Student: This site seems to ask for two things at once. A helix offers a greasy patch with acids and a base close by, and the neighbouring strands are rich in positive charge. How does one antibody Fv serve both? The target is a VOC domain-containing protein from an unclassified Candidatus Omnitrophota bacterium, and here are the sequences, with residues counted straight along each chain.

Target: MRFGHVAITVSDLERSELFYEHVFGFLRIDKIRDKEFTISIMKKDGIVLELFSALNSLSFPGYRKNLETDLRTCGVKHFAFSVDDIEKEYNRLKDKGVEFLTGIKSLNAKTRYFFIRDPDGIFIEIVQDNE

Starting Fv, VH and VL: VH: QVQLQQSDAELVKPGASVKISCKASGYTFTDYSIHWAKQKPEQGLEWIGYIYPGNGGTKYNEKFKGKATLTADKSSSTAYMQLNSLTSEDSAVYFCKRRTVEHWGQGTTLTVSS VL: DIQMTQSPASLSVSVGETVTITCRASENVGLYLAWYQQKQGKSPQLLVYAASTLADGVPSRFSGSGSGTQYSLKINSLQSEDFGSYYCQHSYNKPLTFGGGTRLEIK

A model of the two together, with the target as the first chain:
């Protein structure tokens, strides 16, 4: 058994495809179509991200748009990318015009992180773990 | 190889309706959105809206709600824009466009004249 | 709605000169900024997407830059085929508003 994918619903499929391709280097490798949904299958380095587009998608709820209230909400929180140099990644994302939720923070003596938002406000964590 | 072929120029009377077509070839029609834009002489471009033929989803510029209706026919790989209750302000060139890996139609000139 | 303020509205220049066209968004549009070229009687053609990425087949004398609310298109060493109209457009949210355009004319 191995980790398969993360799936997210997005309000503008082509906008989100651009974001994950341009910012993180994902490539769309397939598109699945049914009556209610179109799903873009995006892949990078063995990681699979599924982007769901629905005719009648529901808005991202307000209590999940704030990091503190989202952390107290039951369910899947966010996904993260581990990086070797968090300062370099922070600057790269800043130059790309990505929306930052936080600056670089320390979780503990070994771990630093920050959060950004995707185009729909979904939280993405960038994390550096020192060994 | 990707081509968007739009219907011929139209001359219509005020109050009428018109349906402009945009026939796609050279790609999988249901994989990409088709956007529509308006350009009046000596003026800039206005975004009208899009249709996603894969699921039939549409979004409109609020300015064009009630004026424009976007549809698509998967079997003929053709997107359509219907314009209702025409006035002289609707006289323009109208373009269709595939959004991702962009290709534009050649434009359709609409003239509304009494 | 996000307004796109493009300047200058027109510009008369000679072949070989360097031109900069600017586009200011009323709100942050991030990387969702494109530049188009339209020659008289033709459809617009994509030059730049994601603020700074050249579309396939676009000469390297074109470059896009900027982020947030301030964006520029630069044309180095202008060629005779570069005359025409230029538009920016954001694709951050609906409506996907265009700039007012810049007409680039030969001096």
């Amino acid at each position: 058994m191995r980790f398969g994918h993360v799936a997210i619903t997005v309000s503008d499929l082509e906008r989100s495809e651009l974001f994950y391709e341009h910012v993180f280097g994902f490539l769309r490798i397939d598109k699945i179509r049914d009556k209610e949904f179109t799903i873009s299958i995006m892949k990078k380095d063995g990681i699979v991200l599924e982007l769901f587009s629905a005719l009648n998608s529901l808005s991202f709820p307000g209590y999940r748009k704030n990091l503190e209230t989202d952390l107290r909400t039951c369910g899947v929180k966010h996904f993260a990318f581990s990086v070797d140099d968090i300062e370099k990644e922070y600057n790269r994302l800043k130059d790309k015009g990505v929306e930052f939720l936080t600056g670089i923070k320390s979780l503990n003596a070994k771990t630093r992180y920050f959060f950004i938002r995707d185009p729909d406000g979904i939280f993405i964590e960038i994390v550096q773990d020192n060994e | 190889q990707v081509q968007l072929q739009q219907s011929d120029a139209e001359l219509v009377k005020p109050g009428a309706s018109v349906k402009i077509s945009c026939k796609a070839s050279g790609y999988t029609f249901t994989d990409y959105s088709i956007h529509w834009a308006k350009q009046k002489p000596e003026q800039g471009l206005e975004w009208i809206g899009y249709i996603y033929p894969g699921n039939g989803g549409t979004k409109y510029n609020e300015k064009f709600k009630g004026k424009a209706t976007l549809t698509a026919d998967k079997s003929s790989s053709t997107a359509y824009m219907q314009l209702n209750s025409l006035t002289s302000e609707d006289s323009a060139v109208y373009f269709c466009k595939r959004r991702t890996v962009e290709h534009w139609g050649q434009g359709t000139t609409l003239t509304v004249s009494s | 709605d996000i307004q796109m303020t493009q300047s200058p509205a027109s510009l008369s220049v000679s072949v070989g000169e360097t031109v900069t066209i600017t586009c200011r968004a009323s709100e942050n549009v991030g990387l969702y900024l494109a530049w188009y070229q339209q020659k008289q009687g033709k459809s617009p053609q994509l030059l730049v997407y994601a603020a700074s990425t050249l579309a396939d087949g676009v000469p390297s004398r074109f470059s896009g830059s900027g982020s947030g609310t301030q964006y520029s298109l630069k044309i180095n060493s202008l060629q005779s085929e570069d005359f025409g109209s230029y538009y920016c457009q954001h694709s951050y949210n609906k409506p996907l508003t265009f700039g007012g355009g810049t007409r680039l004319e030969i001096k």

Tutor: One caution first: the structures and the shifts in binding discussed here all come from a computer model's predictions, and nobody has observed them in an experiment. In the starting model, VH Asp31 faces the target's basic Lys31 and Arg33, VH Arg99 pairs with the target's Asp12, and VL Tyr32 lies over the target's Arg15, Leu18 and Pro119.

Student: Take VH Asp31, in CDR-H1. What does the replacement of aspartate 31 to serine do?

Tutor: Computed binding goes down plainly, so the parent stays as it is. The aspartate has a salt bridge with the target's Arg33, and it packs against Lys31 while its backbone hydrogen-bonds there. The model can't place the serine reliably. Serine is neutral, so the likely loss is the charge that suits this basic patch.

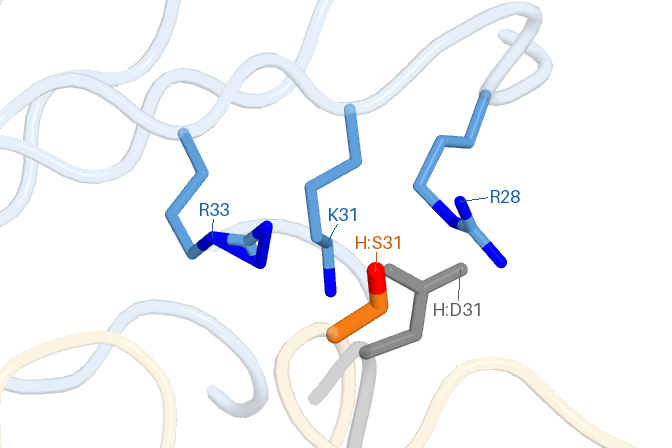
Close-up of VH aspartate 31 to serine near the target's Arg28, Lys31 and Arg33, with the old side chain gray, the new one orange and the target's residues blue. Each close-up shows one of several predicted models, with close polar atoms joined by dashes; a bond that most other predictions lack is treated as absent in the text.

Student: Next is CDR-L3, with VL tyrosine 92 to glutamate. Does an acid help there?

Tutor: No, computed binding goes down sharply, and the mutant is dropped. Tyr92 touches the target through its backbone, which hydrogen-bonds to Arg15. With glutamate, no dependable placement emerges. An acid near an arginine sounds favourable, so the contacts don't explain the size of this drop.

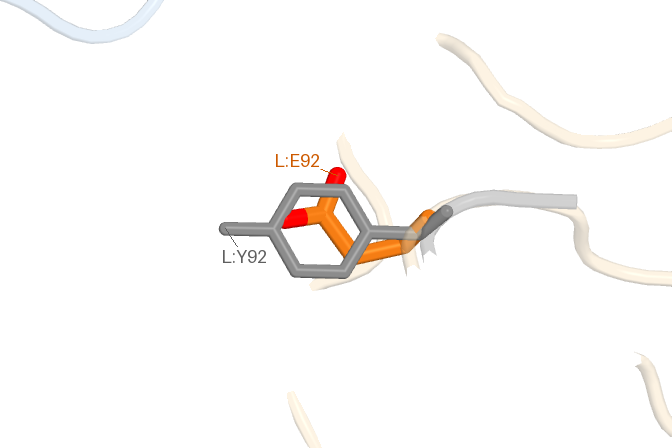
Close-up of VL tyrosine 92 to glutamate, laid onto the earlier design's pose, with no target residue close enough to be drawn.

Student: What about VL glycine 30 to arginine, in CDR-L1?

Tutor: The mutant falls plainly below the parent in computed binding, and the glycine is kept. Gly30 only just reaches the target's Gly97, and the model finds no trustworthy position for the arginine. Going from no side chain to a long, charged one probably asks for room that this spot lacks.

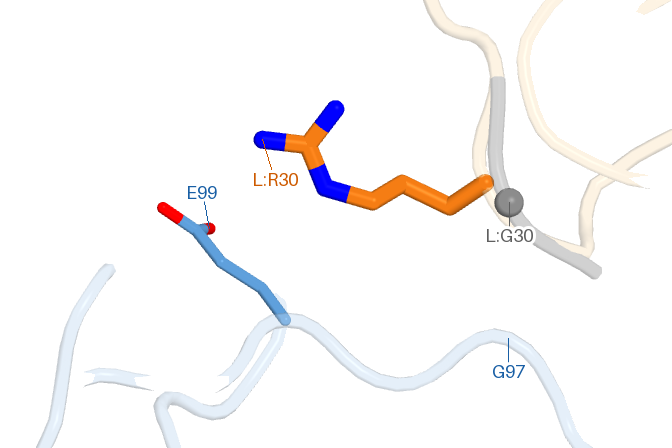
Close-up of VL glycine 30 to arginine near the target's Gly97 and Glu99.

Student: Also in CDR-L1, consider VL tyrosine 32 to phenylalanine. That removes only a hydroxyl.

Tutor: Computed binding goes up plainly, and this mutant becomes the new parent. The ring still covers the target's Arg15, Leu18 and Pro119, and now reaches Phe19 too. Over in VH, Asp31 gains a salt bridge with the target's Arg28. A likely reason is that the less polar ring suits this greasy surface better.

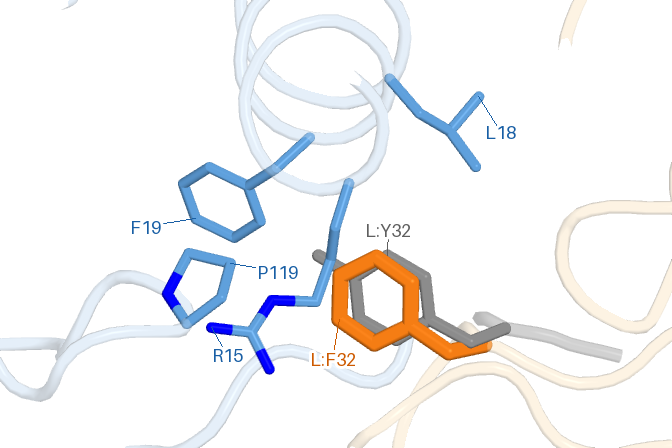
Close-up of VL tyrosine 32 to phenylalanine near the target's Arg15, Leu18, Phe19 and Pro119.

Student: Back to VL position 92, now with tyrosine 92 to arginine. Does a base fare differently from the acid?

Tutor: It does: computed binding stays about level, so the parent is retained. The backbone hydrogen bond to the target's Arg15 survives, and the new side chain hydrogen-bonds to the backbone of Pro119. Against that, it sits near Arg15, which carries the same charge, and VH Asp31 loses its salt bridge with Arg28. Gains and costs may roughly cancel.

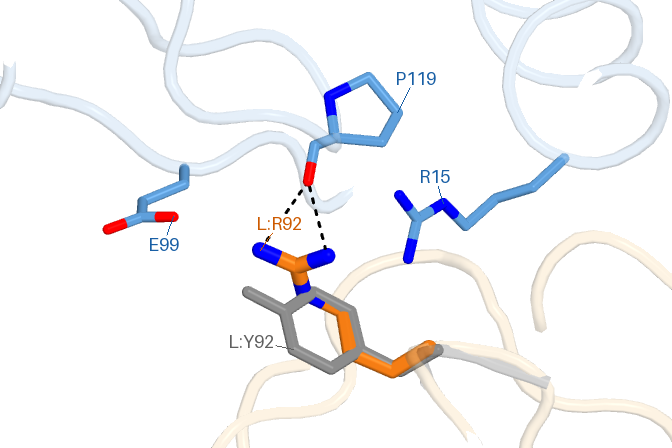
Close-up of VL tyrosine 92 to arginine near the target's Arg15, Glu99 and Pro119.

Student: And VH Asp31 again, this time aspartate 31 to alanine?

Tutor: Computed binding goes down plainly, and the parent stands. In the parent, Asp31 bridges both Arg28 and Arg33 of the target. Alanine keeps the backbone hydrogen bond to Lys31 but loses both salt bridges, and VH Ser33 loses its backbone hydrogen bond to Glu14. As with serine, the missing negative charge is the likeliest cause.

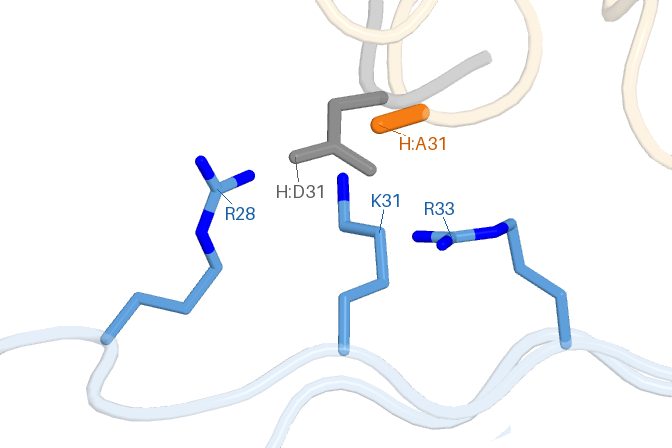
Close-up of VH aspartate 31 to alanine near the target's Arg28, Lys31 and Arg33.

Student: Now a triple mutant: VH threonine 30 to glutamate in CDR-H1, VL tyrosine 49 to leucine in the framework, and VL serine 52 to aspartate in CDR-L2.

Tutor: Together they raise computed binding plainly, and all three carry forward. VH Thr30's hydrogen bond to the target's Arg33 gives way to packing by Glu30. VL position 49 shifts from Leu18 to His22. VL Ser52 has no lasting contact, whereas Asp52 forms a salt bridge with Lys96. VL Thr53 also picks up contacts with His22, and VH Tyr32 a hydrogen bond to Arg28, though VH Asp31 loses its bridge to Arg28. The new acid–lysine pair is a plausible contributor, but nothing here separates the three.

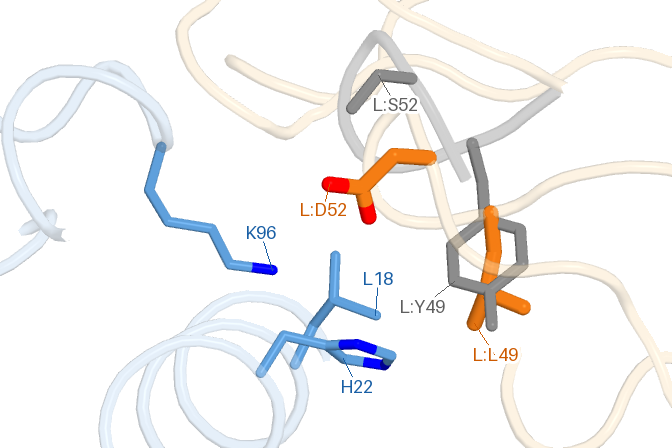
Close-up of VL tyrosine 49 to leucine and VL serine 52 to aspartate near the target's Leu18, His22 and Lys96.

Student: Another triple: VH arginine 99 to glutamine in CDR-H3, with VL serine 91 to alanine and VL lysine 94 to arginine, both in CDR-L3.

Tutor: Computed binding goes down plainly, and none of the three is kept. VH Arg99 has a salt bridge with the target's Asp12 and packs on Glu14; Gln99 keeps only the packing. VL position 91 stays at the edge of Arg15 either way, and VL Arg94 merely grazes Ser11 and Asp12, where Lys94 has no stable contact in this parent. Losing the positive charge at VH 99 is the clearest change, though the blame can't be assigned for certain.

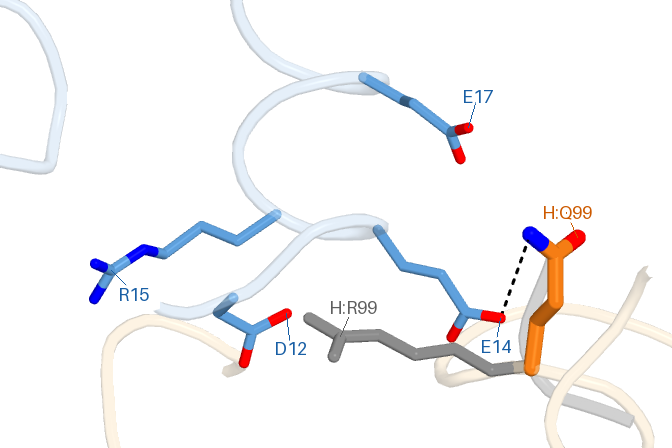
Close-up of VH arginine 99 to glutamine near the target's Asp12, Glu14, Arg15 and Glu17.

Student: What if VH asparagine 55 to aspartate, in CDR-H2, joins VL leucine 49 to tyrosine and VL aspartate 52 to threonine?

Tutor: That mutant sits plainly lower in computed binding, so the parent holds. VH Asp55 packs on the target's Leu55, which Asn55 only skims. VL Tyr49 swings back from His22 to Leu18, Thr52 has no salt bridge to Lys96, and VL Thr53 loses its contacts with His22. Neutral threonine can't replace aspartate's charge, which may be part of the cost.

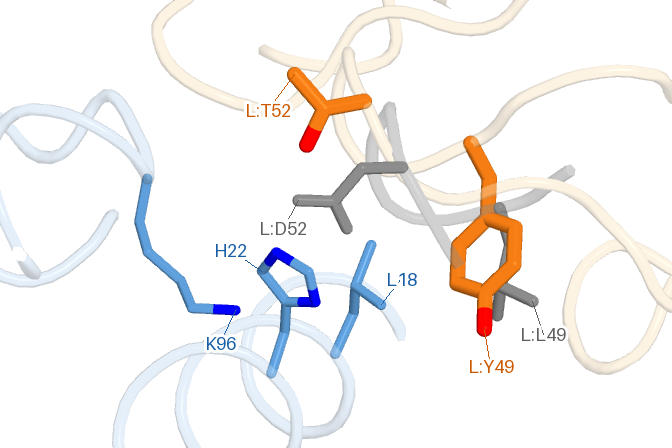
Close-up of VL leucine 49 to tyrosine and VL aspartate 52 to threonine near the target's Leu18, His22 and Lys96.

Student: If an aromatic ring suits VL position 32, would phenylalanine 32 to tryptophan add more?

Tutor: Computed binding goes down sharply, and phenylalanine stays. Trp32 covers the same target residues, Arg15, Leu18, Phe19 and Pro119, and even adds a hydrogen bond to the backbone of Arg15. Yet VL Asp52 loses its salt bridge with Lys96, and VL Thr53 its hydrogen bond to His22. The larger ring may disturb its neighbours.

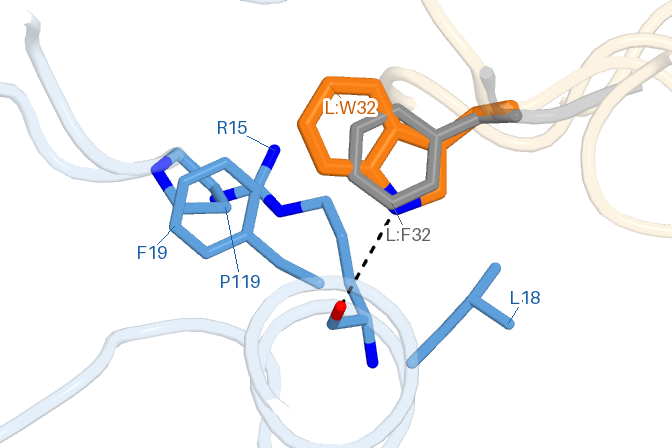
Close-up of VL phenylalanine 32 to tryptophan near the target's Arg15, Leu18, Phe19 and Pro119.

Student: Then consider VH glycine 54 to lysine in CDR-H2, VH arginine 99 to aspartate, and VL phenylalanine 32 to tyrosine, all at once.

Tutor: A sharp fall in computed binding, and the parent is unchanged. None of the three new side chains gets a reliable position. In the parent, VH Arg99 pairs with the target's Asp12 and packs on Glu14, so an aspartate there would put acid beside acid. That is a reasonable suspicion, but the replacements aren't separated.

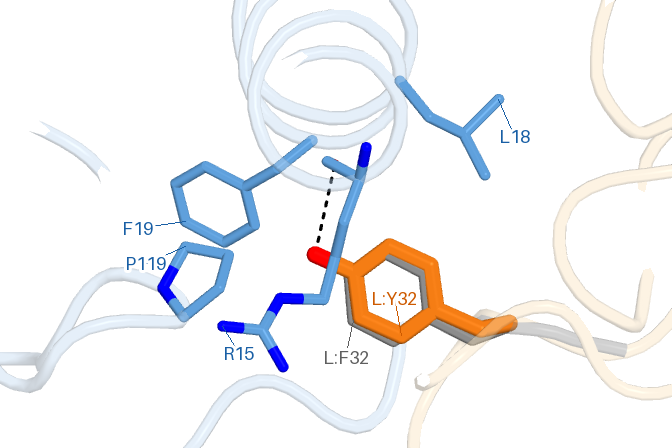
Close-up of VL phenylalanine 32 to tyrosine near the target's Arg15, Leu18, Phe19 and Pro119.

Student: How about VH serine 33 to tyrosine in CDR-H1, VH threonine 100 to lysine in CDR-H3, and VL aspartate 52 to glutamine?

Tutor: Computed binding goes down plainly, and the parent remains. VH Ser33 gives up two hydrogen bonds to the target's Glu14, and Tyr33 only packs there. VH Lys100 trades contacts with Glu14 for a salt bridge with Glu21, while VH Arg99 switches its bridge from Asp12 to Glu14. VL Gln52 hydrogen-bonds to the backbone of Asp95 instead of pairing with Lys96. The new contacts evidently don't make up for the old ones, but which loss matters most is open.

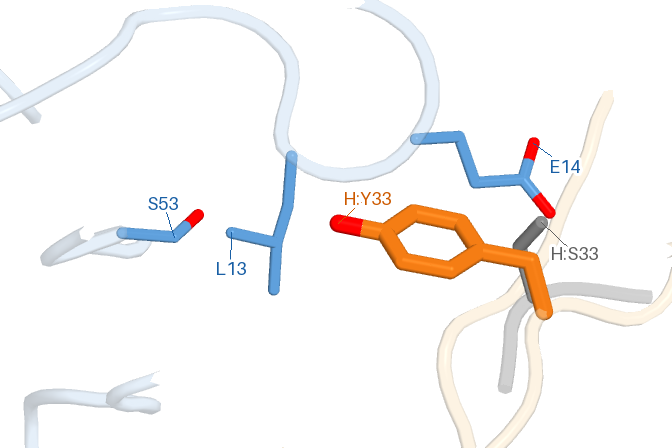
Close-up of VH serine 33 to tyrosine near the target's Leu13, Glu14 and Ser53.

Student: Next, VH asparagine 55 to glutamine, VL phenylalanine 32 to threonine, and VL leucine 49 to aspartate.

Tutor: Computed binding goes down sharply, and all three are discarded. The model settles on no dependable pose for them. In the parent, VL Phe32 covers Arg15, Leu18, Phe19 and Pro119 of the target, and VL Leu49 packs on His22. Small or charged side chains probably cover that greasy area poorly, though the share of each is unknown.

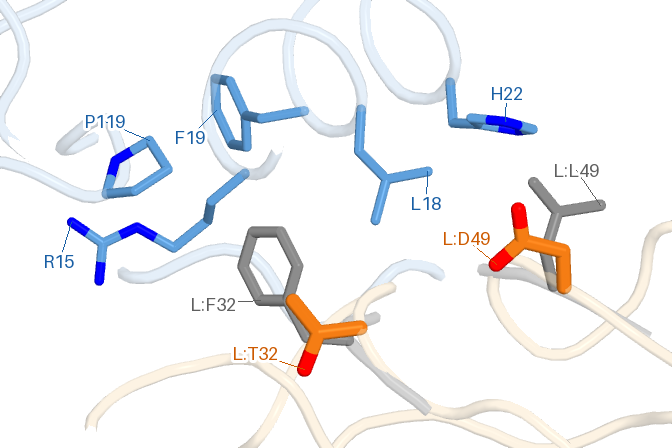
Close-up of VL phenylalanine 32 to threonine and VL leucine 49 to aspartate near the target's Arg15, Leu18, Phe19, His22 and Pro119.

Student: Valine is at least greasy. What of VL phenylalanine 32 to valine, with VL leucine 49 to asparagine and VL threonine 53 to asparagine?

Tutor: Again computed binding drops sharply, and the parent survives. No trustworthy placement appears for any of the three. Valine is nonpolar but has no ring, so it may cover too little; the two asparagines, replacing side chains that touch His22, could also be responsible.

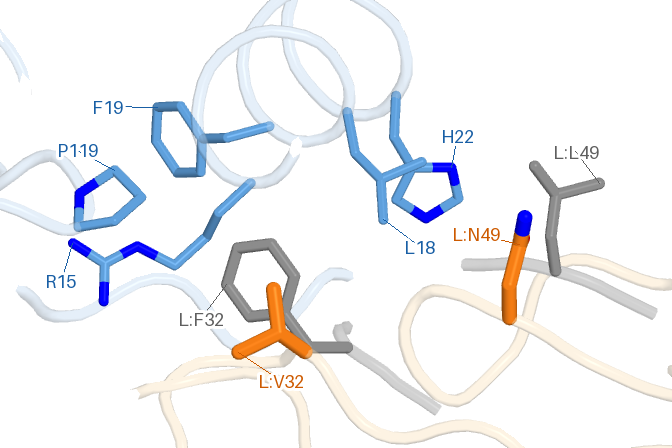
Close-up of VL phenylalanine 32 to valine and VL leucine 49 to asparagine near the target's Arg15, Leu18, Phe19, His22 and Pro119.

Student: And VL alanine 51 to leucine, in CDR-L2?

Tutor: Computed binding goes up plainly, and the mutant becomes the parent. Ala51 has no stable contact, while Leu51 packs on the target's Lys96. VL Leu31 also reaches Lys96, VL Ala50 reaches Leu18, and VH Asn55 packs on Leu55. Hydrogen bonds from VH Thr100 to Glu14 and from VL Thr53 to His22 disappear. The larger nonpolar side chain probably gains by covering more surface.

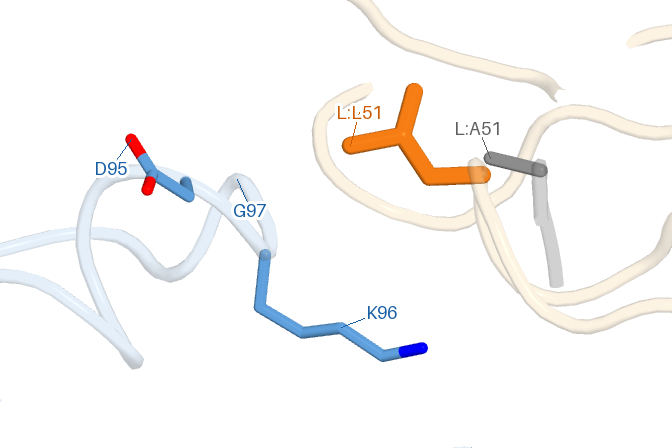
Close-up of VL alanine 51 to leucine near the target's Asp95, Lys96 and Gly97.

Student: So which design ends up best?

Tutor: This last parent, whose computed binding is far above the start's. It carries VH Glu30 and VL Phe32, Leu49, Leu51 and Asp52.

Final Fv, VH and VL: VH: QVQLQQSDAELVKPGASVKISCKASGYTFEDYSIHWAKQKPEQGLEWIGYIYPGNGGTKYNEKFKGKATLTADKSSSTAYMQLNSLTSEDSAVYFCKRRTVEHWGQGTTLTVSS VL: DIQMTQSPASLSVSVGETVTITCRASENVGLFLAWYQQKQGKSPQLLVLALDTLADGVPSRFSGSGSGTQYSLKINSLQSEDFGSYYCQHSYNKPLTFGGGTRLEIK

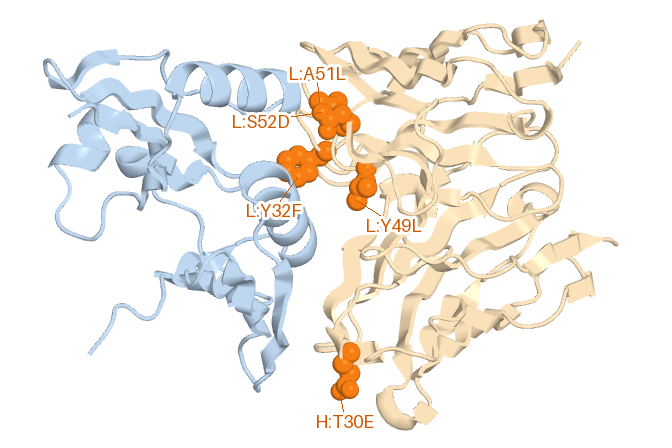
The whole final complex, with the target pale blue, the binder pale orange, and the side chains that differ from the start shown as orange spheres.

Student: What, then, does this target want from a binder?

Tutor: The predictions favor matching each patch with its own chemistry. Against the target's basic Arg28, Lys31 and Arg33, keep an acid at VH 31; serine and alanine each lower computed binding on their own. Over Leu18, Phe19 and Pro119, VL 32 wants phenylalanine: tyrosine is weaker, tryptophan much weaker, and threonine and valine appear only in mutants that fall sharply. Near Lys96, leucine at VL 51 helps by itself, and aspartate at VL 52 looks useful, though it was only tested in company. So was leucine at VL 49, by His22.

Facing Asp12 and Glu14, a base at VH 99 and the small, polar serine at VH 33 seem worth keeping, with the same doubt. Avoid bulk at VL 30 and an acid at VL 92, where tyrosine and arginine do equally well. The broader lesson is that an added contact doesn't guarantee a gain: tryptophan at VL 32 wins a hydrogen bond and still loses much of the predicted binding.